# A minibinder for a Bacillota isochorismatase-like domain-containing protein

A tyrosine on a loop marked one end of the binding site on the target, an isochorismatase-like domain-containing protein from Bacillota. Beside it ran a strand, flanked by helices. All complexes described here were modeled, and the binding outcomes were predicted from those models, not measured.

Target sequence: MVGMQAEFCIDTSLKVGFEYGYEQVLVRDAVTTFDNNHLKAQQIIDFYQEHIWNNRFAQVLDIEDVKNLLN

Starting binder sequence: SDEEVIRALIRAIKSAARRGDAKEVAQYALRAIEEIRESGSESRRVSLIIGRKPKEMVITVIMEEEDDGERRTMIIIVRQQ

The binder's first strand paired with the target's Glu23, Val25 and Val27 through backbone hydrogen bonds. Its second helix lay against the target's Ile63, Val66, Lys67 and Leu70, and its second strand reached the target's loop tyrosine, Tyr22. Each mutant was made from the best design so far, the incumbent, and compared with it.

## 1. Valine at position 64

Changing the binder's glutamate 64 to valine left predicted binding about the same. This second-strand glutamate had only grazed the target's Met4, Gln5, Ala6 and Thr32. Valine made nonpolar contact with the target's Thr32 and Phe34, but without evident benefit, and the starting design stayed.

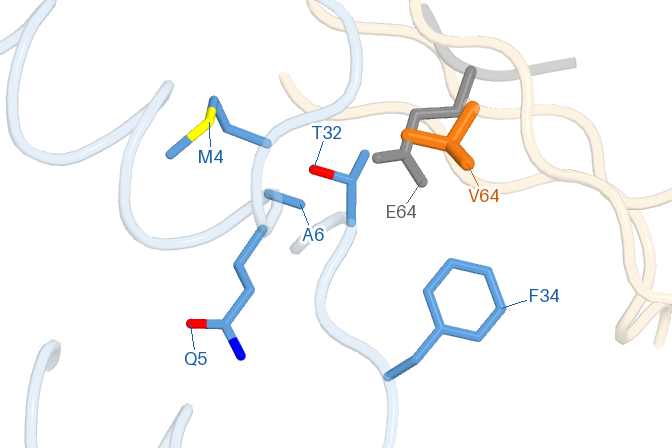
Glutamate 64 to valine near Met4, Thr32 and Phe34, with the old side chain gray, the new one orange and target residues blue. The close-ups each come from a single predicted structure, whose polar contacts are dashed; the discussion ignores those that don't recur across predictions.

## 2. Isoleucine at position 64

Glutamate 64 to isoleucine was predicted to be tolerated, with no gain. The slightly larger branched side chain rested on the target's Ala6. Neither aliphatic replacement was kept, and nonpolar contact here seemed to offer little.

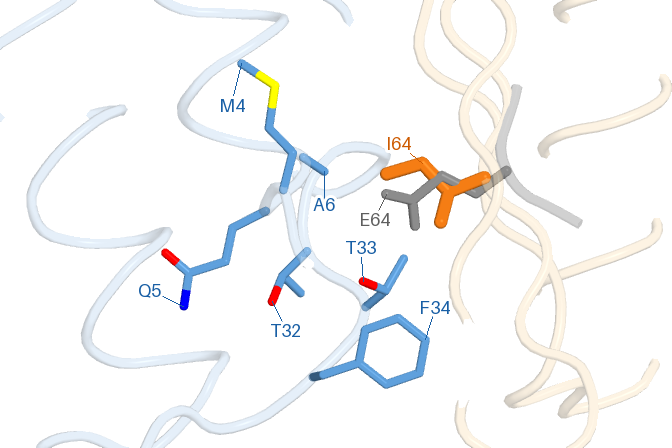
Glutamate 64 to isoleucine beside the target's Met4, Ala6 and Thr32.

## 3. Position 72

With arginine 72 to phenylalanine, predicted affinity hardly moved. The arginine, on the binder's third strand, had no lasting target contact, and the ring merely brushed the target's Val2. Binder Ile75 gained contact with the target's Cys9, but the incumbent stood.

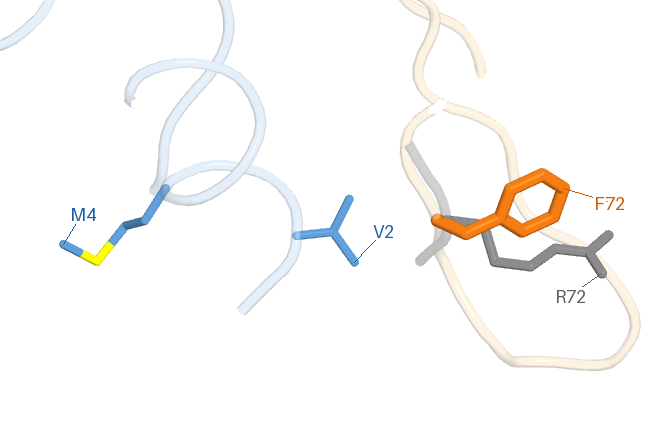
Arginine 72 to phenylalanine near the target's Val2 and Met4.

## 4. Positions 71 and 79

Arginine 71 to alanine with arginine 79 to tryptophan scored level with the incumbent and was not kept. Both third-strand positions remained peripheral. Position 71 went from skimming the target's Phe34 to skimming Gly3, and tryptophan engaged the target's Tyr22 no more than arginine had.

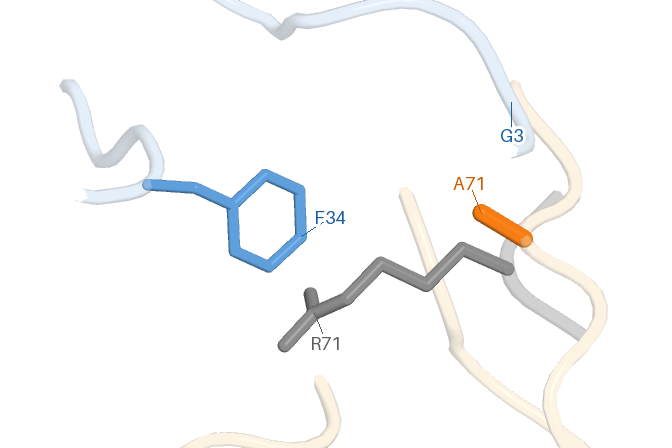
Arginine 71 to alanine with the target's Gly3 and Phe34.

## 5. Positions 48 and 71

Leucine 48 to isoleucine, combined with arginine 71 to alanine, made no real difference to predicted binding. On the first strand, isoleucine preserved leucine's contact with the target's Val27 but lost the backbone hydrogen bond to it. Ala71 had no consistent partner. Binder Ile49 gained the target's Ser13 while binder Ile33 lost Val27, and the incumbent remained.

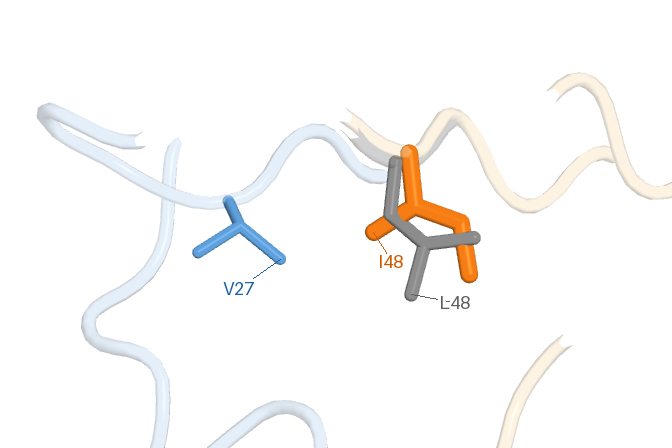
Leucine 48 to isoleucine next to the target's Val27.

## 6. Positions 33 and 62

Isoleucine 33 to leucine and isoleucine 62 to valine were together predicted to be neutral. Leu33, on the second helix, still met the target's Val27, Ala30 and Ile63, and Val62, on the second strand, still met its Cys9 and Ile10. These conservative replacements apparently covered the same hydrophobic surfaces about as well, and neither was retained.

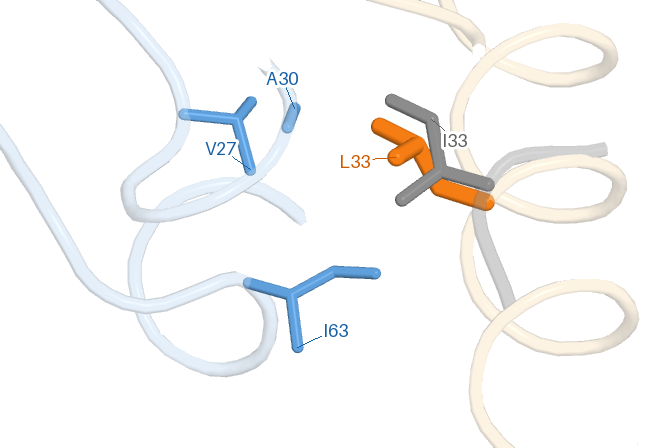
Isoleucine 33 to leucine among the target's Val27, Ala30 and Ile63.

## 7. Position 51

Glycine 51 to arginine increased predicted affinity, and this mutant became the incumbent. Lacking a side chain, the first-strand glycine had scarcely touched the target's Tyr22, Glu23 and Gln24. Arginine lay along Tyr22 and Gln24 and hydrogen-bonded to Gln24 and to both the side chain and backbone of the target's Ser13.

Its long stem and hydrogen-bond-donating tip probably suited a vacant space with polar groups at the far end. Binder Ile62 and Glu64 also picked up the target's Met4. The gain came despite some losses, including the backbone bond from binder Leu48 to the target's Val27.

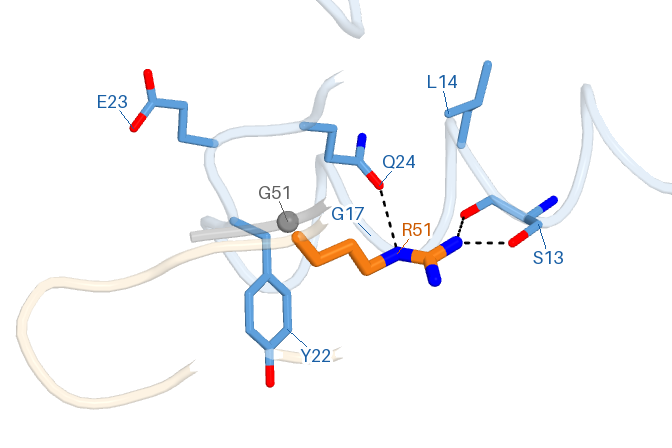
Glycine 51 to arginine with the target's Ser13, Tyr22 and Gln24.

## 8. Positions 51 and 52

Predicted binding was far weaker with arginine 51 to tyrosine and arginine 52 to leucine, so the incumbent stayed. Tyr51 still touched the target's Tyr22 and Gln24 but made none of arginine's hydrogen bonds. Leu52 kept the backbone bond to the target's Glu23 and the contact with Leu69. Binder Glu56 also lost its hold on the target's Tyr22. The missing polar contacts were a plausible cause, although the two replacements were not separated.

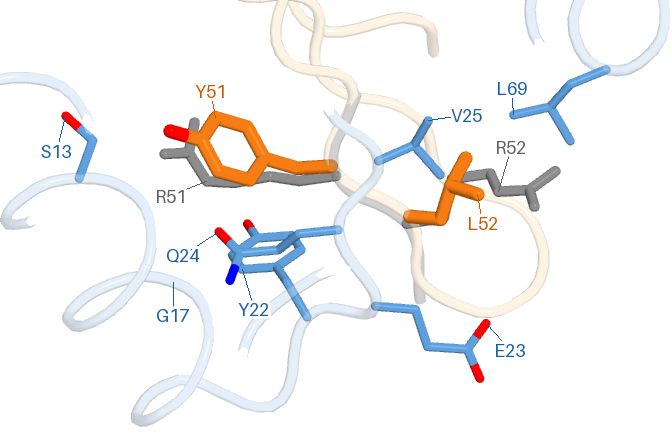
Arginine 51 to tyrosine and arginine 52 to leucine near the target's Ser13, Tyr22, Glu23, Gln24 and Leu69.

## 9. Position 56

Glutamate 56 to aspartate was inferior by the score and was dropped. The second-strand glutamate had both hydrogen-bonded to the target's Tyr22 and rested against it. Aspartate, one methylene shorter, kept only the hydrogen bond. Length therefore seemed to matter as well as the carboxylate, even though binder Leu48 recovered its backbone bond to the target's Val27.

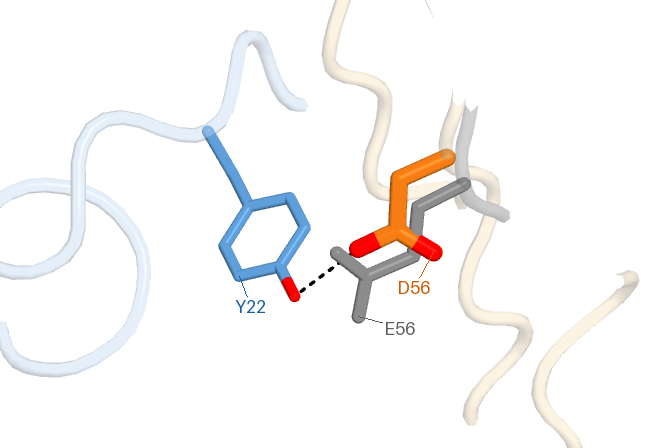
Glutamate 56 to aspartate beside the target's Tyr22.

## 10. Position 33

Isoleucine 33 to tyrosine left predicted affinity essentially unchanged. The ring kept the target's Ala30 and Ile63 but gave up Val27. Binder Arg37 lost its bond to the backbone of target Arg28, while binder Glu64 gained one to that of Met4. Gains and losses may have balanced, and isoleucine stayed.

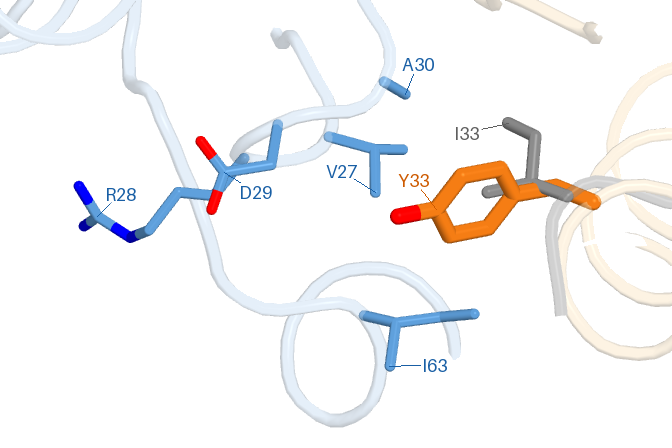
Isoleucine 33 to tyrosine with the target's Val27, Ala30 and Ile63.

## 11. Positions 47 and 51

Serine 47 to leucine with arginine 51 to isoleucine was predicted to be highly damaging. On the first strand, Leu47 traded serine's hydrogen bond to the backbone of target Ala30 for contacts with Ile10, Leu26, Ala30 and Val31. Ile51 reached only the target's Tyr22, and binder Lys53 lost its bond to the backbone of target Tyr20. Added hydrophobic contact apparently could not replace these polar anchors, though neither replacement could be blamed alone. Both were discarded.

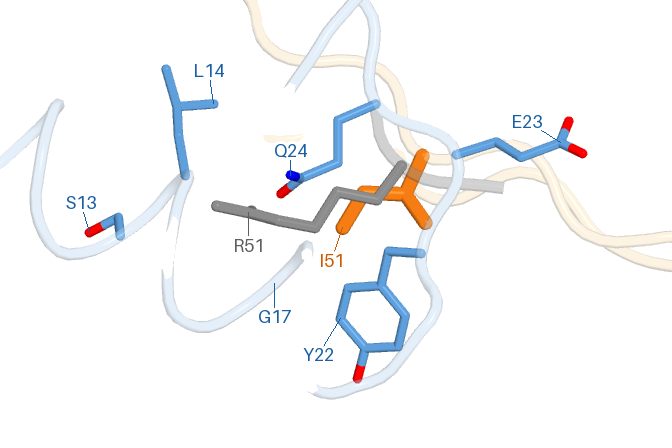
Arginine 51 to isoleucine near the target's Ser13, Tyr22 and Gln24.

## 12. Positions 30 and 37

The mutant carrying leucine 30 to asparagine and arginine 37 to phenylalanine was superior by the score and took over as incumbent, retaining Arg51. Both positions lay on the second helix. Leucine had touched the target's Ile63, Val66, Lys67 and Leu70, whereas asparagine touched Val66 and hydrogen-bonded to the Ile63 backbone. Phenylalanine exchanged arginine's bonds to the backbone of target Arg28 and Asp29 for packing against Asp29, Ala30 and Ile63.

Binder Gln27 also gained a bond to the backbone of target Leu70. The ring may have covered a largely nonpolar patch while the amide satisfied a backbone group, but their separate contributions were unknown.

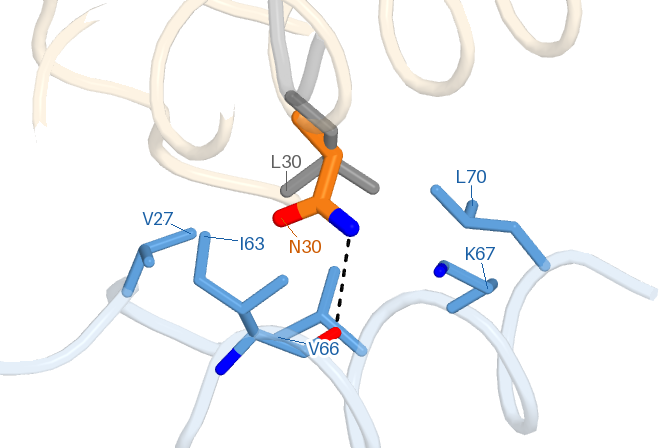
Leucine 30 to asparagine beside the target's Ile63, Val66, Lys67 and Leu70.

## 13. Positions 34 and 64

Predicted affinity decreased sharply with glutamate 34 to lysine and glutamate 64 to tyrosine. Binder Glu34, on the second helix, had touched the target's Ile63 and formed a salt bridge with Lys67, despite lying near the target's own Glu64. Lysine held no stable contact. Binder Tyr64 left the target's Met4 for Ala6 and Cys9, hydrogen-bonding to the Ala6 backbone, and the binder shifted on the target. The lost salt bridge, the bulky ring or both could have been responsible, and the incumbent stood.

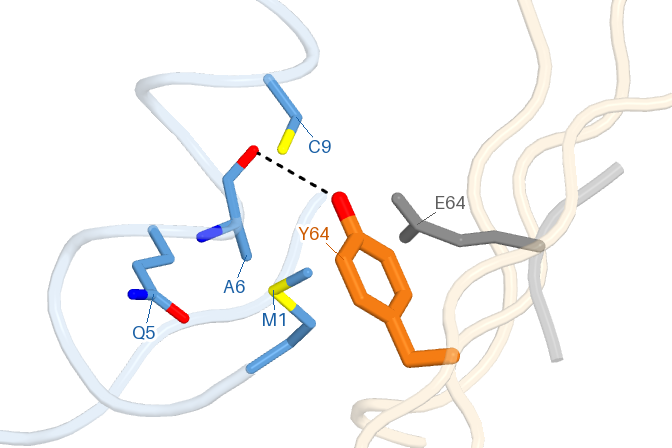
Glutamate 64 to tyrosine near the target's Ala6 and Cys9, with the old binder laid onto the new pose.

## 14. Positions 26 and 33

Alanine 26 to leucine with isoleucine 33 to phenylalanine was far inferior by the score and was set aside. On the second helix, Ala26 had sat against the target's Leu70, and Ile33 against Val27, Ala30 and Ile63. The mutant could not be placed reliably, so its contacts were unknown. The earlier tolerance of tyrosine at 33 hinted at crowding by Leu26, although that test preceded Asn30 and Phe37.

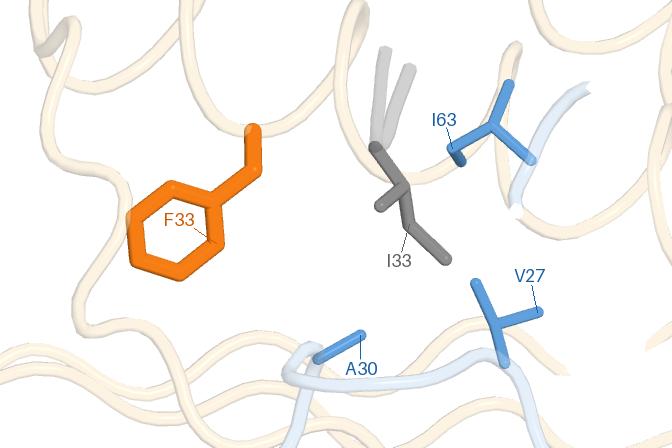
Isoleucine 33 to phenylalanine with the target's Val27, Ala30 and Ile63, the mutant laid onto the earlier design's pose.

## 15. Position 49

Isoleucine 49 to phenylalanine made predicted binding much weaker. The isoleucine had projected from the first strand onto the target's Leu14. No dependable binding arrangement emerged for the mutant, perhaps because a rigid ring could not fit against that helix. Isoleucine was retained.

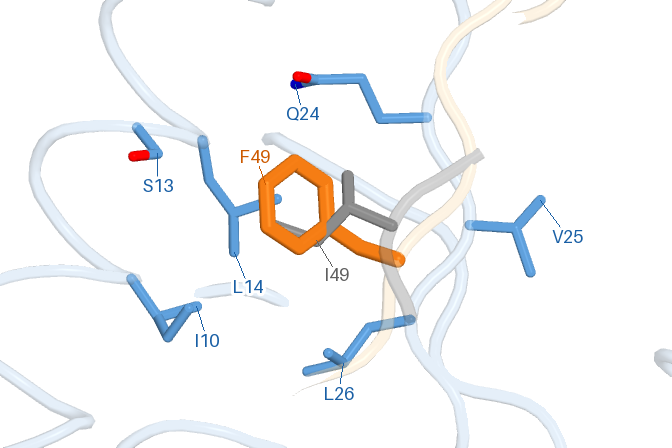
Isoleucine 49 to phenylalanine near the target's Ile10, Leu14 and Leu26.

## 16. Position 50

Isoleucine 50 to phenylalanine was predicted to be severely damaging and was not adopted. The first-strand isoleucine had shared backbone hydrogen bonding with the target's Val25 and nestled against Val25 and Leu70. The mutant's position on the target was uncertain, but excess bulk could have pushed the paired strands apart.

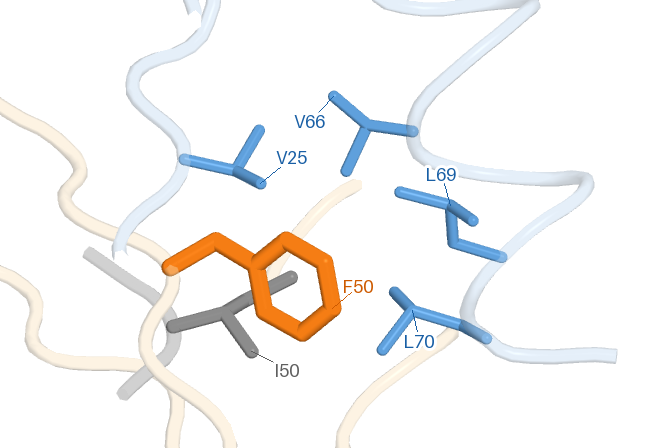
Isoleucine 50 to phenylalanine among the target's Val25, Val66, Leu69 and Leu70.

## What the target favored

The best design was mutant 12, carrying glycine 51 to arginine, leucine 30 to asparagine and arginine 37 to phenylalanine. Its predicted binding was far stronger than the starting design's, and its interface was modeled with confidence.

Final binder sequence: SDEEVIRALIRAIKSAARRGDAKEVAQYANRAIEEIFESGSESRRVSLIIRRKPKEMVITVIMEEEDDGERRTMIIIVRQQ

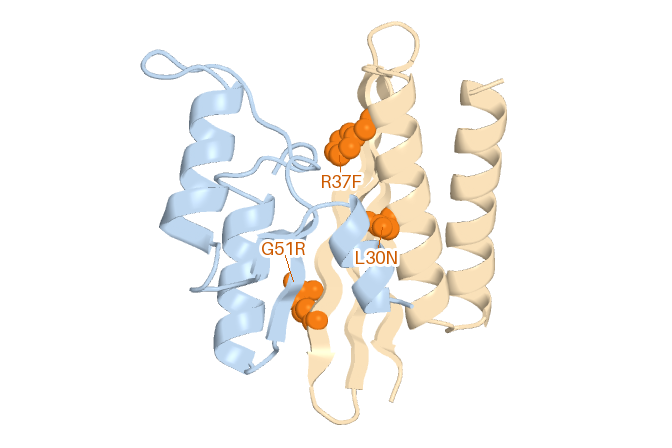
The final complex, with the target pale blue, the binder pale orange and side chains that differ from the start as orange spheres.

The predictions favored a binder strand paired with the target's Glu23, Val25 and Val27, with isoleucine rather than phenylalanine at binder positions 49 and 50. Position 51 did best with arginine, long and polar enough to reach the target's Ser13 and Gln24, and position 56 with a glutamate that could both bond to and lie against Tyr22.

On the binder's helix, they favored Asn30 and Phe37 as a pair around the target's Ile63, with a hydrophobic residue at 33. Small Ala26, hydrogen-bonding Ser47 and salt-bridging Glu34 seemed safest left alone, although each was changed only alongside another replacement. Hydrophobic replacements at the periphery brought no predicted gain, and the main things to avoid were extra bulk in the center of the paired strand and the loss of its polar anchors.